# Fitting a minibinder to ribosomal protein bS6

An exposed β-sheet poses a mixed chemical problem: a binder must cover its nonpolar side chains while satisfying the charges and backbone groups around them. The target here, small ribosomal subunit protein bS6 from Candidatus Roizmanbacteria, presents such a sheet, bordered by a loop and a helix.

Target sequence: MNVYEIAFITADDKAQEQKIVEDIITQHKGKVTQKNDWGERQFVYRMAHLSKGYYYIWNFTIEPDQLFELKKRLNITEQVVRYLILKVD

Starting binder, 88 residues: MLEITKAILKLANELAEKLIKEGKSMPREEFYYIFFEVAELLLQVRNALEAGLLSKEDYEKLNEEFKEADKKRQAIQKDFGIDYDEDQ

Folding the sequences together gives this model.
């Protein structure tokens, strides 16, 4: 198990969209360990045809060998506008 | 189109330079916000280059400038350990 941080953006500030991301992590045998909400931010240039989005920074644990499949799943998840992942040392 | 694309690239370059210079000392939320903006602005420049609407001369010059700015984004990802998929 390694600790990672995900920063992701959704179109709306709904519990359903956060639940979708948490369920995806759980489906890949990960666990969300910390959640921070940043709220709404305006984009400098529109992103995916949106002028604003809601930003979240979560920590989660997952086996490194699941990370590739997790990313593939996130890439096809429409509720996730953009995301990035980094390993927490 | 050309003037708008040049302005977008200039902004992307300025924000990337800010992350290079100040990224280690800024709040994490501000860093991620600016990084997402850099990546999106560069995507818009790439899309404009690929649209096929520029003269050969304008394309070649703008593409070289795009590549230099995109190297900064890549360096930022390496320096900060960011895993970001350009094809999202």
């Amino acid at each position: 198990m390694n600790v990672y941080e995900i920063a992701f953006i959704t179109a709306d500030d709904k519990a359903q969209e956060q639940k979708i991301v948490e369920d995806i992590i759980t489906q890949h045998k990960g666990k969300v360990t910390q959640k921070n909400d940043w709220g709404e931010r305006q984009f400098v240039y529109r992103m995916a045809h949106l002028s604003k989005g809601y930003y979240y920074i979560w920590n989660f644990t997952i086996e490194p060998d699941q990370l590739f499949e997790l990313k593939k799943r996130l890439n096809i998840t429409e509720q996730v506008v953009r995301y990035l992942i980094l390993k927490v040392d | 189109m050309l003037e708008i694309t040049k302005a977008i690239l200039k902004l992307a370059n300025e924000l990337a330079e800010k992350l290079i210079k100040e990224g280690k000392s800024m709040p994490r939320e501000e860093f991620y916000y600016i990084f997402f903006e850099v990546a999106e602005l560069l995507l818009q420049v790439r899309n404009a280059l690929e649209a096929g609407l520029l003269s050969k001369e304008d394309y070649e010059k703008l593409n070289e400038e795009f590549k230099e700015a995109d190297k900064k984004r890549q360096a930022i990802q390496k320096d900060f350990g960011i895993d970001y998929d350009e094809d999202q």

All structures and outcomes below are computed, with no affinity measurements behind them.

The binder's second helix lies across the sheet, from target Glu5 and Trp38 to the loop carrying target Tyr45. Its C-terminal tail runs beside the strand that includes target Tyr83, Leu84 and Ile85. Each variant is made from and compared with the template, meaning the best design so far.

## 1. E29R + D83N

The likely result of E29R + D83N is a large loss in predicted affinity. In the template, binder Glu29 rests against target Trp38, and binder Asp83 forms a salt bridge with target Lys71. Asparagine gives up that charge pairing, while arginine reverses the charge at position 29. The variant has no reliable bound structure, so either edit could be responsible, and neither is kept.

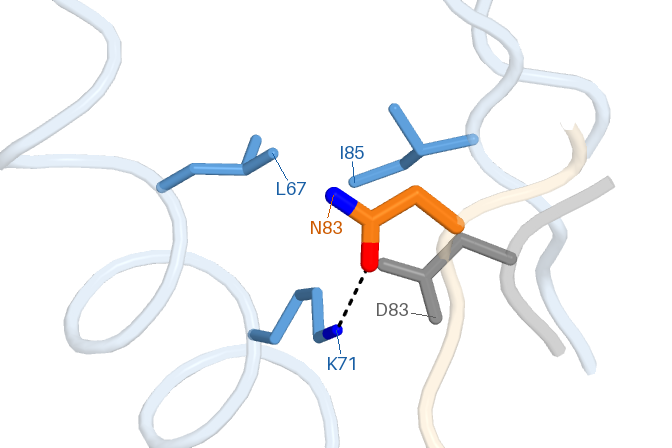
D83N is shown near target Lys71 and Ile85, with the old side chain gray, the new one orange and target residues blue. In every panel, a dashed line is a polar contact in that particular model; the text goes by what most predictions agree on, which may be fewer bonds.

## 2. Q44L + I82Y

With Q44L + I82Y, the binder is expected to bind much less tightly. Binder Gln44 originally contacts target Tyr45, and binder Ile82 meets target Leu84. Leucine removes a polar group beside the loop, and tyrosine may crowd the tail, but the modelled complex is too uncertain to confirm either effect. The template stands.

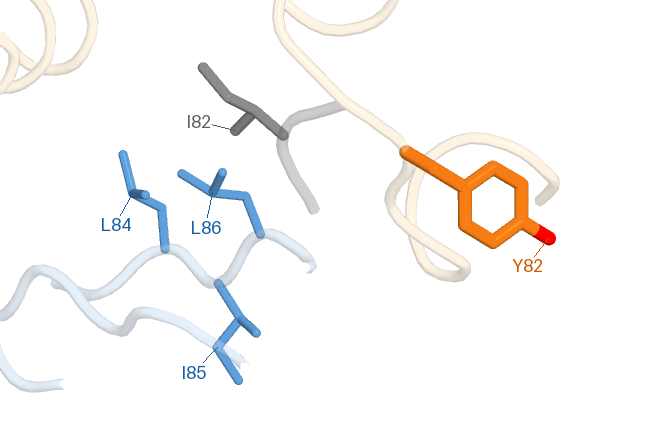
I82Y is overlaid on the earlier design's pose beside target Leu84, Ile85 and Leu86.

## 3. E37D + L41K + L43Y

Should the binder carry E37D + L41K + L43Y, its predicted affinity falls. Binder Glu37 contacts target Phe43 and Val44 and hydrogen-bonds to the Val44 backbone. Aspartate, one methylene shorter, only grazes Val44, so lost reach is a plausible cause. Binder Lys41 preserves the contact with target Tyr45, although binder Gln44 loses its own. Position 43 remains at the fringe of target Arg82. The edits are dropped.

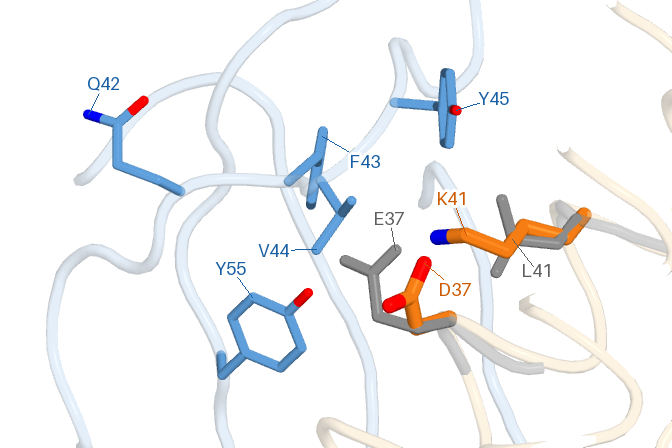
E37D and L41K are shown with target Phe43, Val44 and Tyr45.

## 4. R28L + Y32L

The R28L + Y32L variant is predicted to be a far weaker binder than the template. Both original residues engage target Glu5, Arg28 through a salt bridge and Tyr32 through a hydrogen bond. Leucine can supply neither. Leaving that carboxylate without a partner may be costly, though no dependable complex emerges to show it. The template is unchanged.

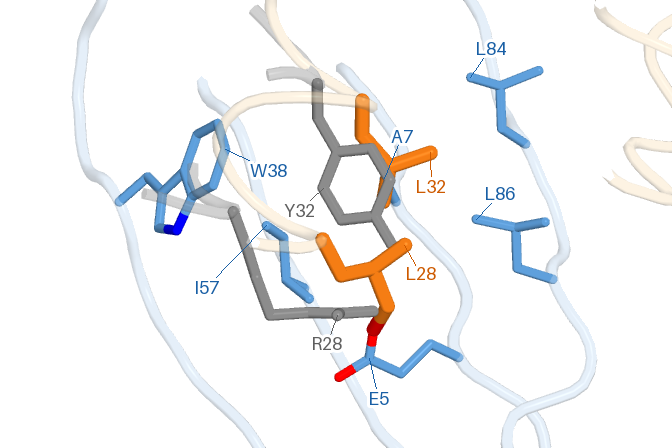
R28L and Y32L are shown near target Glu5, Ala7 and Trp38.

## 5. G81L + Y84R

One would expect the G81L + Y84R variant to bind far more weakly than the template. Binder Gly81 skims target residues 85 to 87, and binder Tyr84 covers target Leu84. The variant cannot be placed with confidence. Leucine may restrict the backbone leading into the tail, or charged arginine may suit Leu84 poorly. Neither edit is retained.

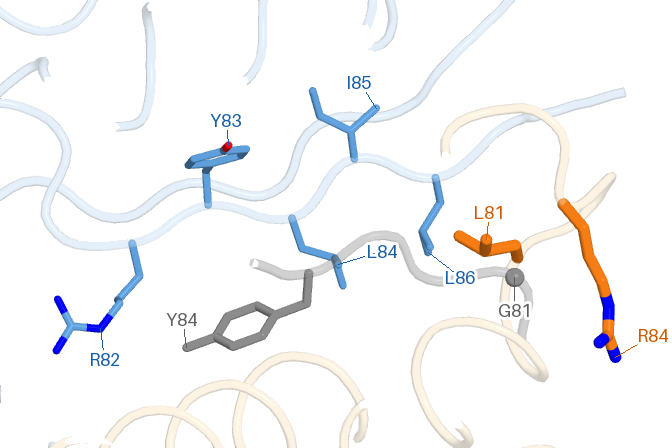
G81L and Y84R are shown along target residues Arg82 to Leu86.

## 6. F36M + Q44M

F36M + Q44M renders the binder much less potent in the predictions. Binder Phe36 sits at the center of the site, among target Ala7, Ile9, Tyr55, Arg82, Tyr83 and Leu84. Flexible methionine probably fills this space less well than a flat ring. However, the variant lacks a trustworthy pose, and replacing binder Gln44 beside target Tyr45 may also matter. The template stays.

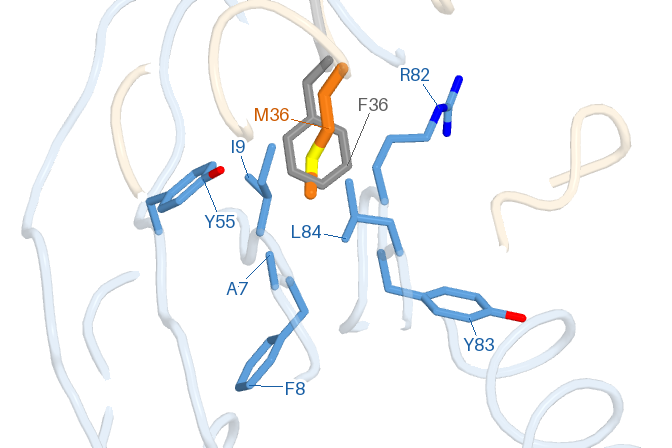
F36M is shown among target Ala7, Ile9, Tyr55 and Leu84.

## 7. Y32L + Y33K

Y32L + Y33K probably brings a large loss in computed affinity. Binder Tyr32 spreads over the sheet and bonds to target Glu5, while binder Tyr33 lies against target Arg41 and Tyr55 and bonds to the Gln42 backbone. Both rings disappear, and lysine could be repelled by Arg41. With no credible bound model, these effects remain conjecture. Both edits are discarded.

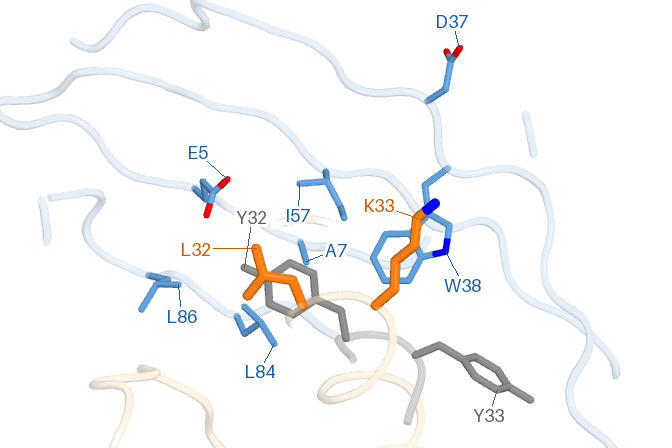
Y32L and Y33K are shown with target Glu5, Trp38 and Leu84.

## 8. I8K + R28K + E29Q

With I8K + R28K + E29Q, the binder is expected to bind much more tightly. Each position keeps its target partner: Lys8 meets Tyr45, Gln29 meets Trp38, and Lys28 nestles against Glu5 while preserving the salt bridge.

Other contacts shift. Binder Ile4 reaches target Tyr45, binder Tyr33 moves its hydrogen bond from the target backbone at Gln42 to that at Trp38, and binder Gln44 leaves Tyr45 to bond with the backbone of target Arg46. Binder Glu37 loses target Phe43. The gain may reflect a reseating of the helices, which cannot be assigned to one edit. This variant becomes the template.

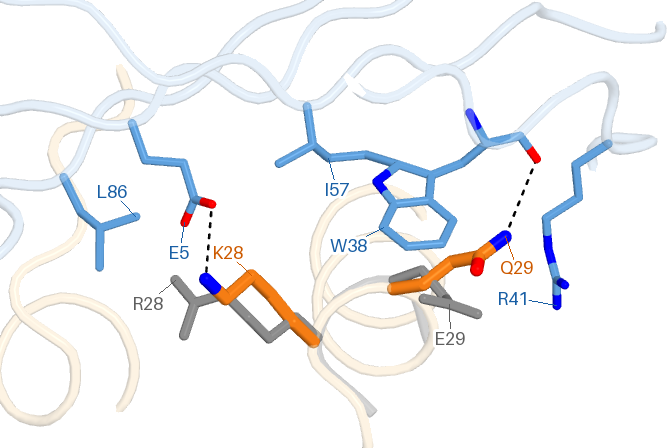
R28K and E29Q are shown near target Glu5 and Trp38.

## 9. Y32I + E65Q

Should the binder carry Y32I + E65Q, its predicted affinity rises. Binder Ile32 gives up tyrosine's broad footprint and its bond to target Glu5, touching target Trp38 and Leu84. Binder Tyr33 now also leans on Trp38, and binder Ile82 gains target Leu86. A compact, branched side chain may let its neighbors settle closer. Position 65, in the third helix, has no steady target contact before or after, although an indirect contribution is possible. Both edits enter the template.

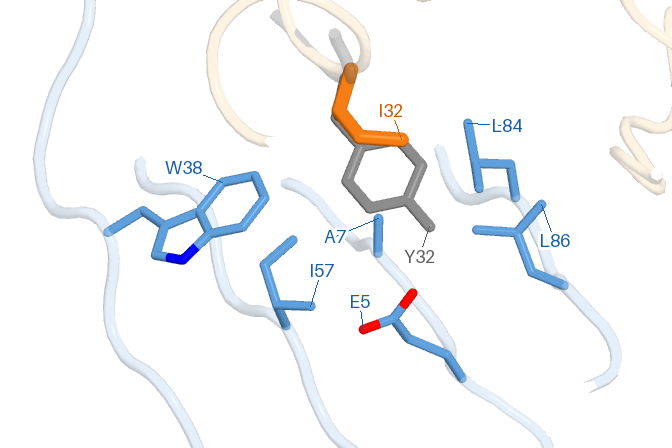
Y32I is shown with target Glu5, Trp38, Leu84 and Leu86.

## 10. L11A + F80K + Q88E

The L11A + F80K + Q88E variant is modelled as a far weaker binder than the template. Binder Gln88 lies against target Arg82 and Tyr83 and bonds to the Tyr83 backbone. Glutamate only brushes Arg82, perhaps because it lacks the amide's hydrogen-bond donor. Binder Ala11 loses a faint contact with the target loop, where binder Ile4 also lets go and binder Glu37 loses its hydrogen bond. Position 80 stays marginal. The edits are dropped.

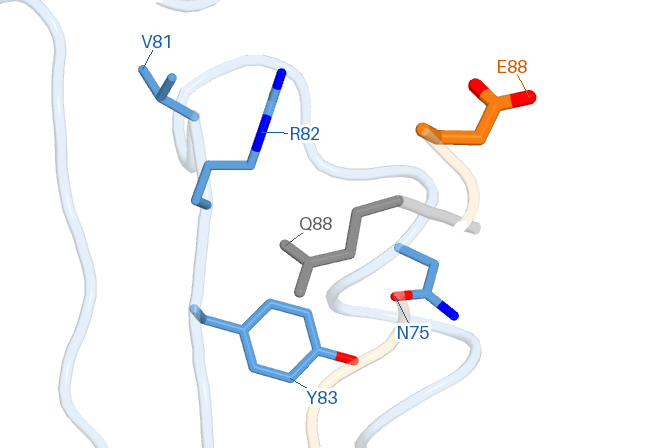
Q88E is shown beside target Asn75, Arg82 and Tyr83.

## 11. I4T + F36Y + E37D + Y84F

One would expect the I4T + F36Y + E37D + Y84F variant to bind far more weakly. Binder Thr4 loses target Tyr45, while binder Phe84 retains target Leu84. Binder Tyr36 gains hydrogen bonds to the target backbone at Ala7 and Leu84, and binder Asp37 trades the bond to target Val44 for a salt bridge with target Arg41. These contacts do not readily explain so large a loss, though burying a hydroxyl can cost more than its new bonds repay. The template stands.

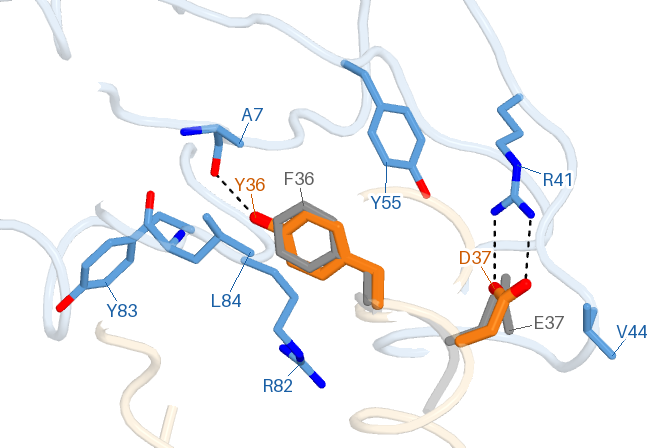
F36Y and E37D are shown with target Ala7, Arg41, Val44 and Leu84.

## 12. F80M + Y84A + D85L

F80M + Y84A + D85L is predicted to render the binder much less potent. Binder Phe80 scarcely reaches target Leu86, but binder Tyr84 covers target Leu84 and binder Asp85 hydrogen-bonds to target Asn75. Removing the latter ring and the carboxylate plausibly loosens the tail, although no reliable pose is available to check. None of the edits is kept.

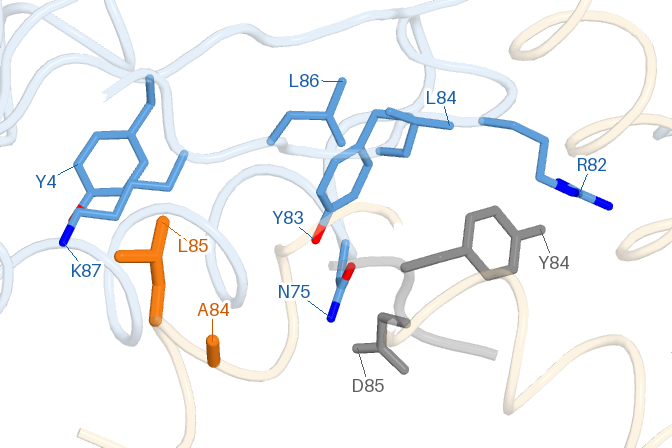
Y84A and D85L are overlaid on the earlier design's pose near target Asn75 and Leu84.

## 13. Y33W + L41F

The likely result of Y33W + L41F is a loss in predicted affinity. Binder Trp33 keeps target Arg41 and Tyr55, adds a backbone hydrogen bond to the latter, and exchanges target Trp38 for Phe43. Binder Phe41 extends from target Tyr45 onto Val44, while binder Ile4 and Glu37 lose their packing on that loop. The larger rings may gain contact at their neighbors' expense. The template is unchanged.

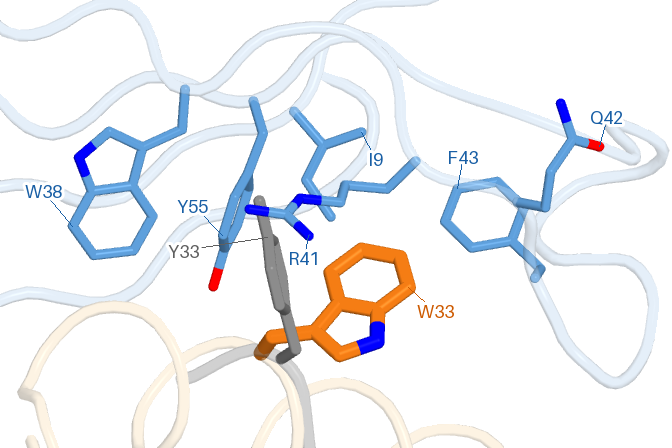
Y33W is shown among target Trp38, Arg41, Phe43 and Tyr55.

## 14. L11F + E40N + L41A + L43K

With L11F + E40N + L41A + L43K, the binder is expected to bind more tightly. Binder Asn40 replaces the salt bridge to target Arg82 with a hydrogen bond, stays against target Met47, and adds bonds to the target backbone at Tyr45 and Arg46. An amide can both donate and accept, which suits an exposed loop.

Binder Phe11 now rests on target Val44 and Tyr45 as binder Ala41 and Ile4 withdraw, suggesting a complementary exchange of bulk. Binder Lys43 sits near the like charge of target Arg82 and may merely be tolerated. All four edits enter the template, their separate effects unknown.

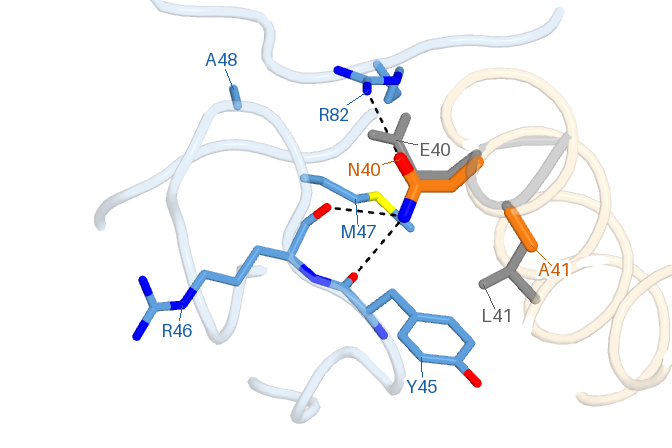
E40N and L41A are shown with target Tyr45, Arg46, Met47 and Arg82.

## 15. Y33S + D83E + Q88N

Should the binder carry Y33S + D83E + Q88N, its computed affinity falls. Binder Ser33 hydrogen-bonds to target Arg41 but forfeits the ring's packing there and on target Trp38 and Tyr55. The shorter binder Asn88 loses the bond to target Tyr83. Binder Glu83 preserves both the salt bridge to target Lys71 and the backbone pairing with target Ile85, making the two shortened side chains likelier causes. The edits are discarded.

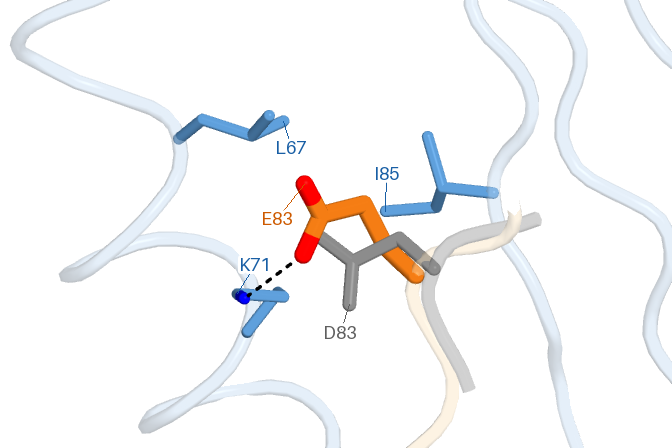
D83E is shown beside target Leu67, Lys71 and Ile85.

## 16. K28Q + I32T + Y84V

One would expect the K28Q + I32T + Y84V variant to bind far more weakly. Binder Gln28 offers target Glu5 a hydrogen bond in place of a salt bridge. Binder Ile32 touches target Ala7 and Trp38 in this template, and threonine keeps only Trp38. Binder Val84 hardly reaches target Leu84. These losses may add up, despite closer contact between binder Asp85 and target Asn75. The template stays.

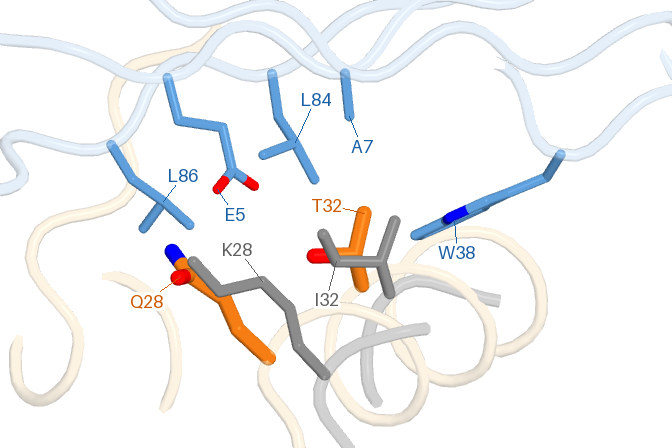
K28Q and I32T are shown near target Glu5, Ala7 and Trp38.

## What this target wants from a binder

The best design is variant 14, which carries I8K + L11F + R28K + E29Q + Y32I + E40N + L41A + L43K + E65Q. Its interface is confidently modelled, and it is predicted to bind far better than the starting design.

Final sequence: MLEITKAKLKFANELAEKLIKEGKSMPKQEFIYIFFEVANALKQVRNALEAGLLSKEDYEKLNEQFKEADKKRQAIQKDFGIDYDEDQ

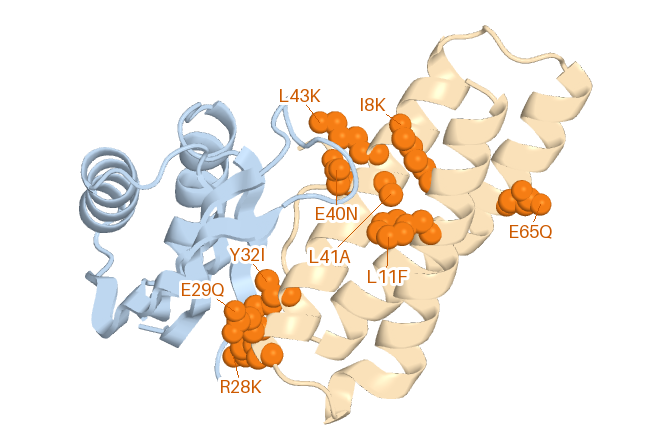
The final complex is shown with the target pale blue, the binder pale orange and side chains that differ from the start as orange spheres.

Because every variant combines edits, individual preferences are inferences. On the sheet, the predictions favor a binder with phenylalanine at 36, tyrosine at 33 and a compact hydrophobic residue at 32, plus a positive charge at 28 facing target Glu5. At the target loop, they favor the backbone-bonding side chains of binder Glu37, Asn40 and Gln44, with an aromatic ring at 11 paired with a small residue at 41.

In the binder's tail, they favor Ile82 and a ring at 84 over target Leu84, an acid at 83 for target Lys71, and Asp85 and Gln88 as hydrogen-bond partners. They disfavor combinations that shorten binder residues 37 or 88, neutralize 28, replace Phe36, enlarge 33 and 41 together, or remove the ring at 33 or 84.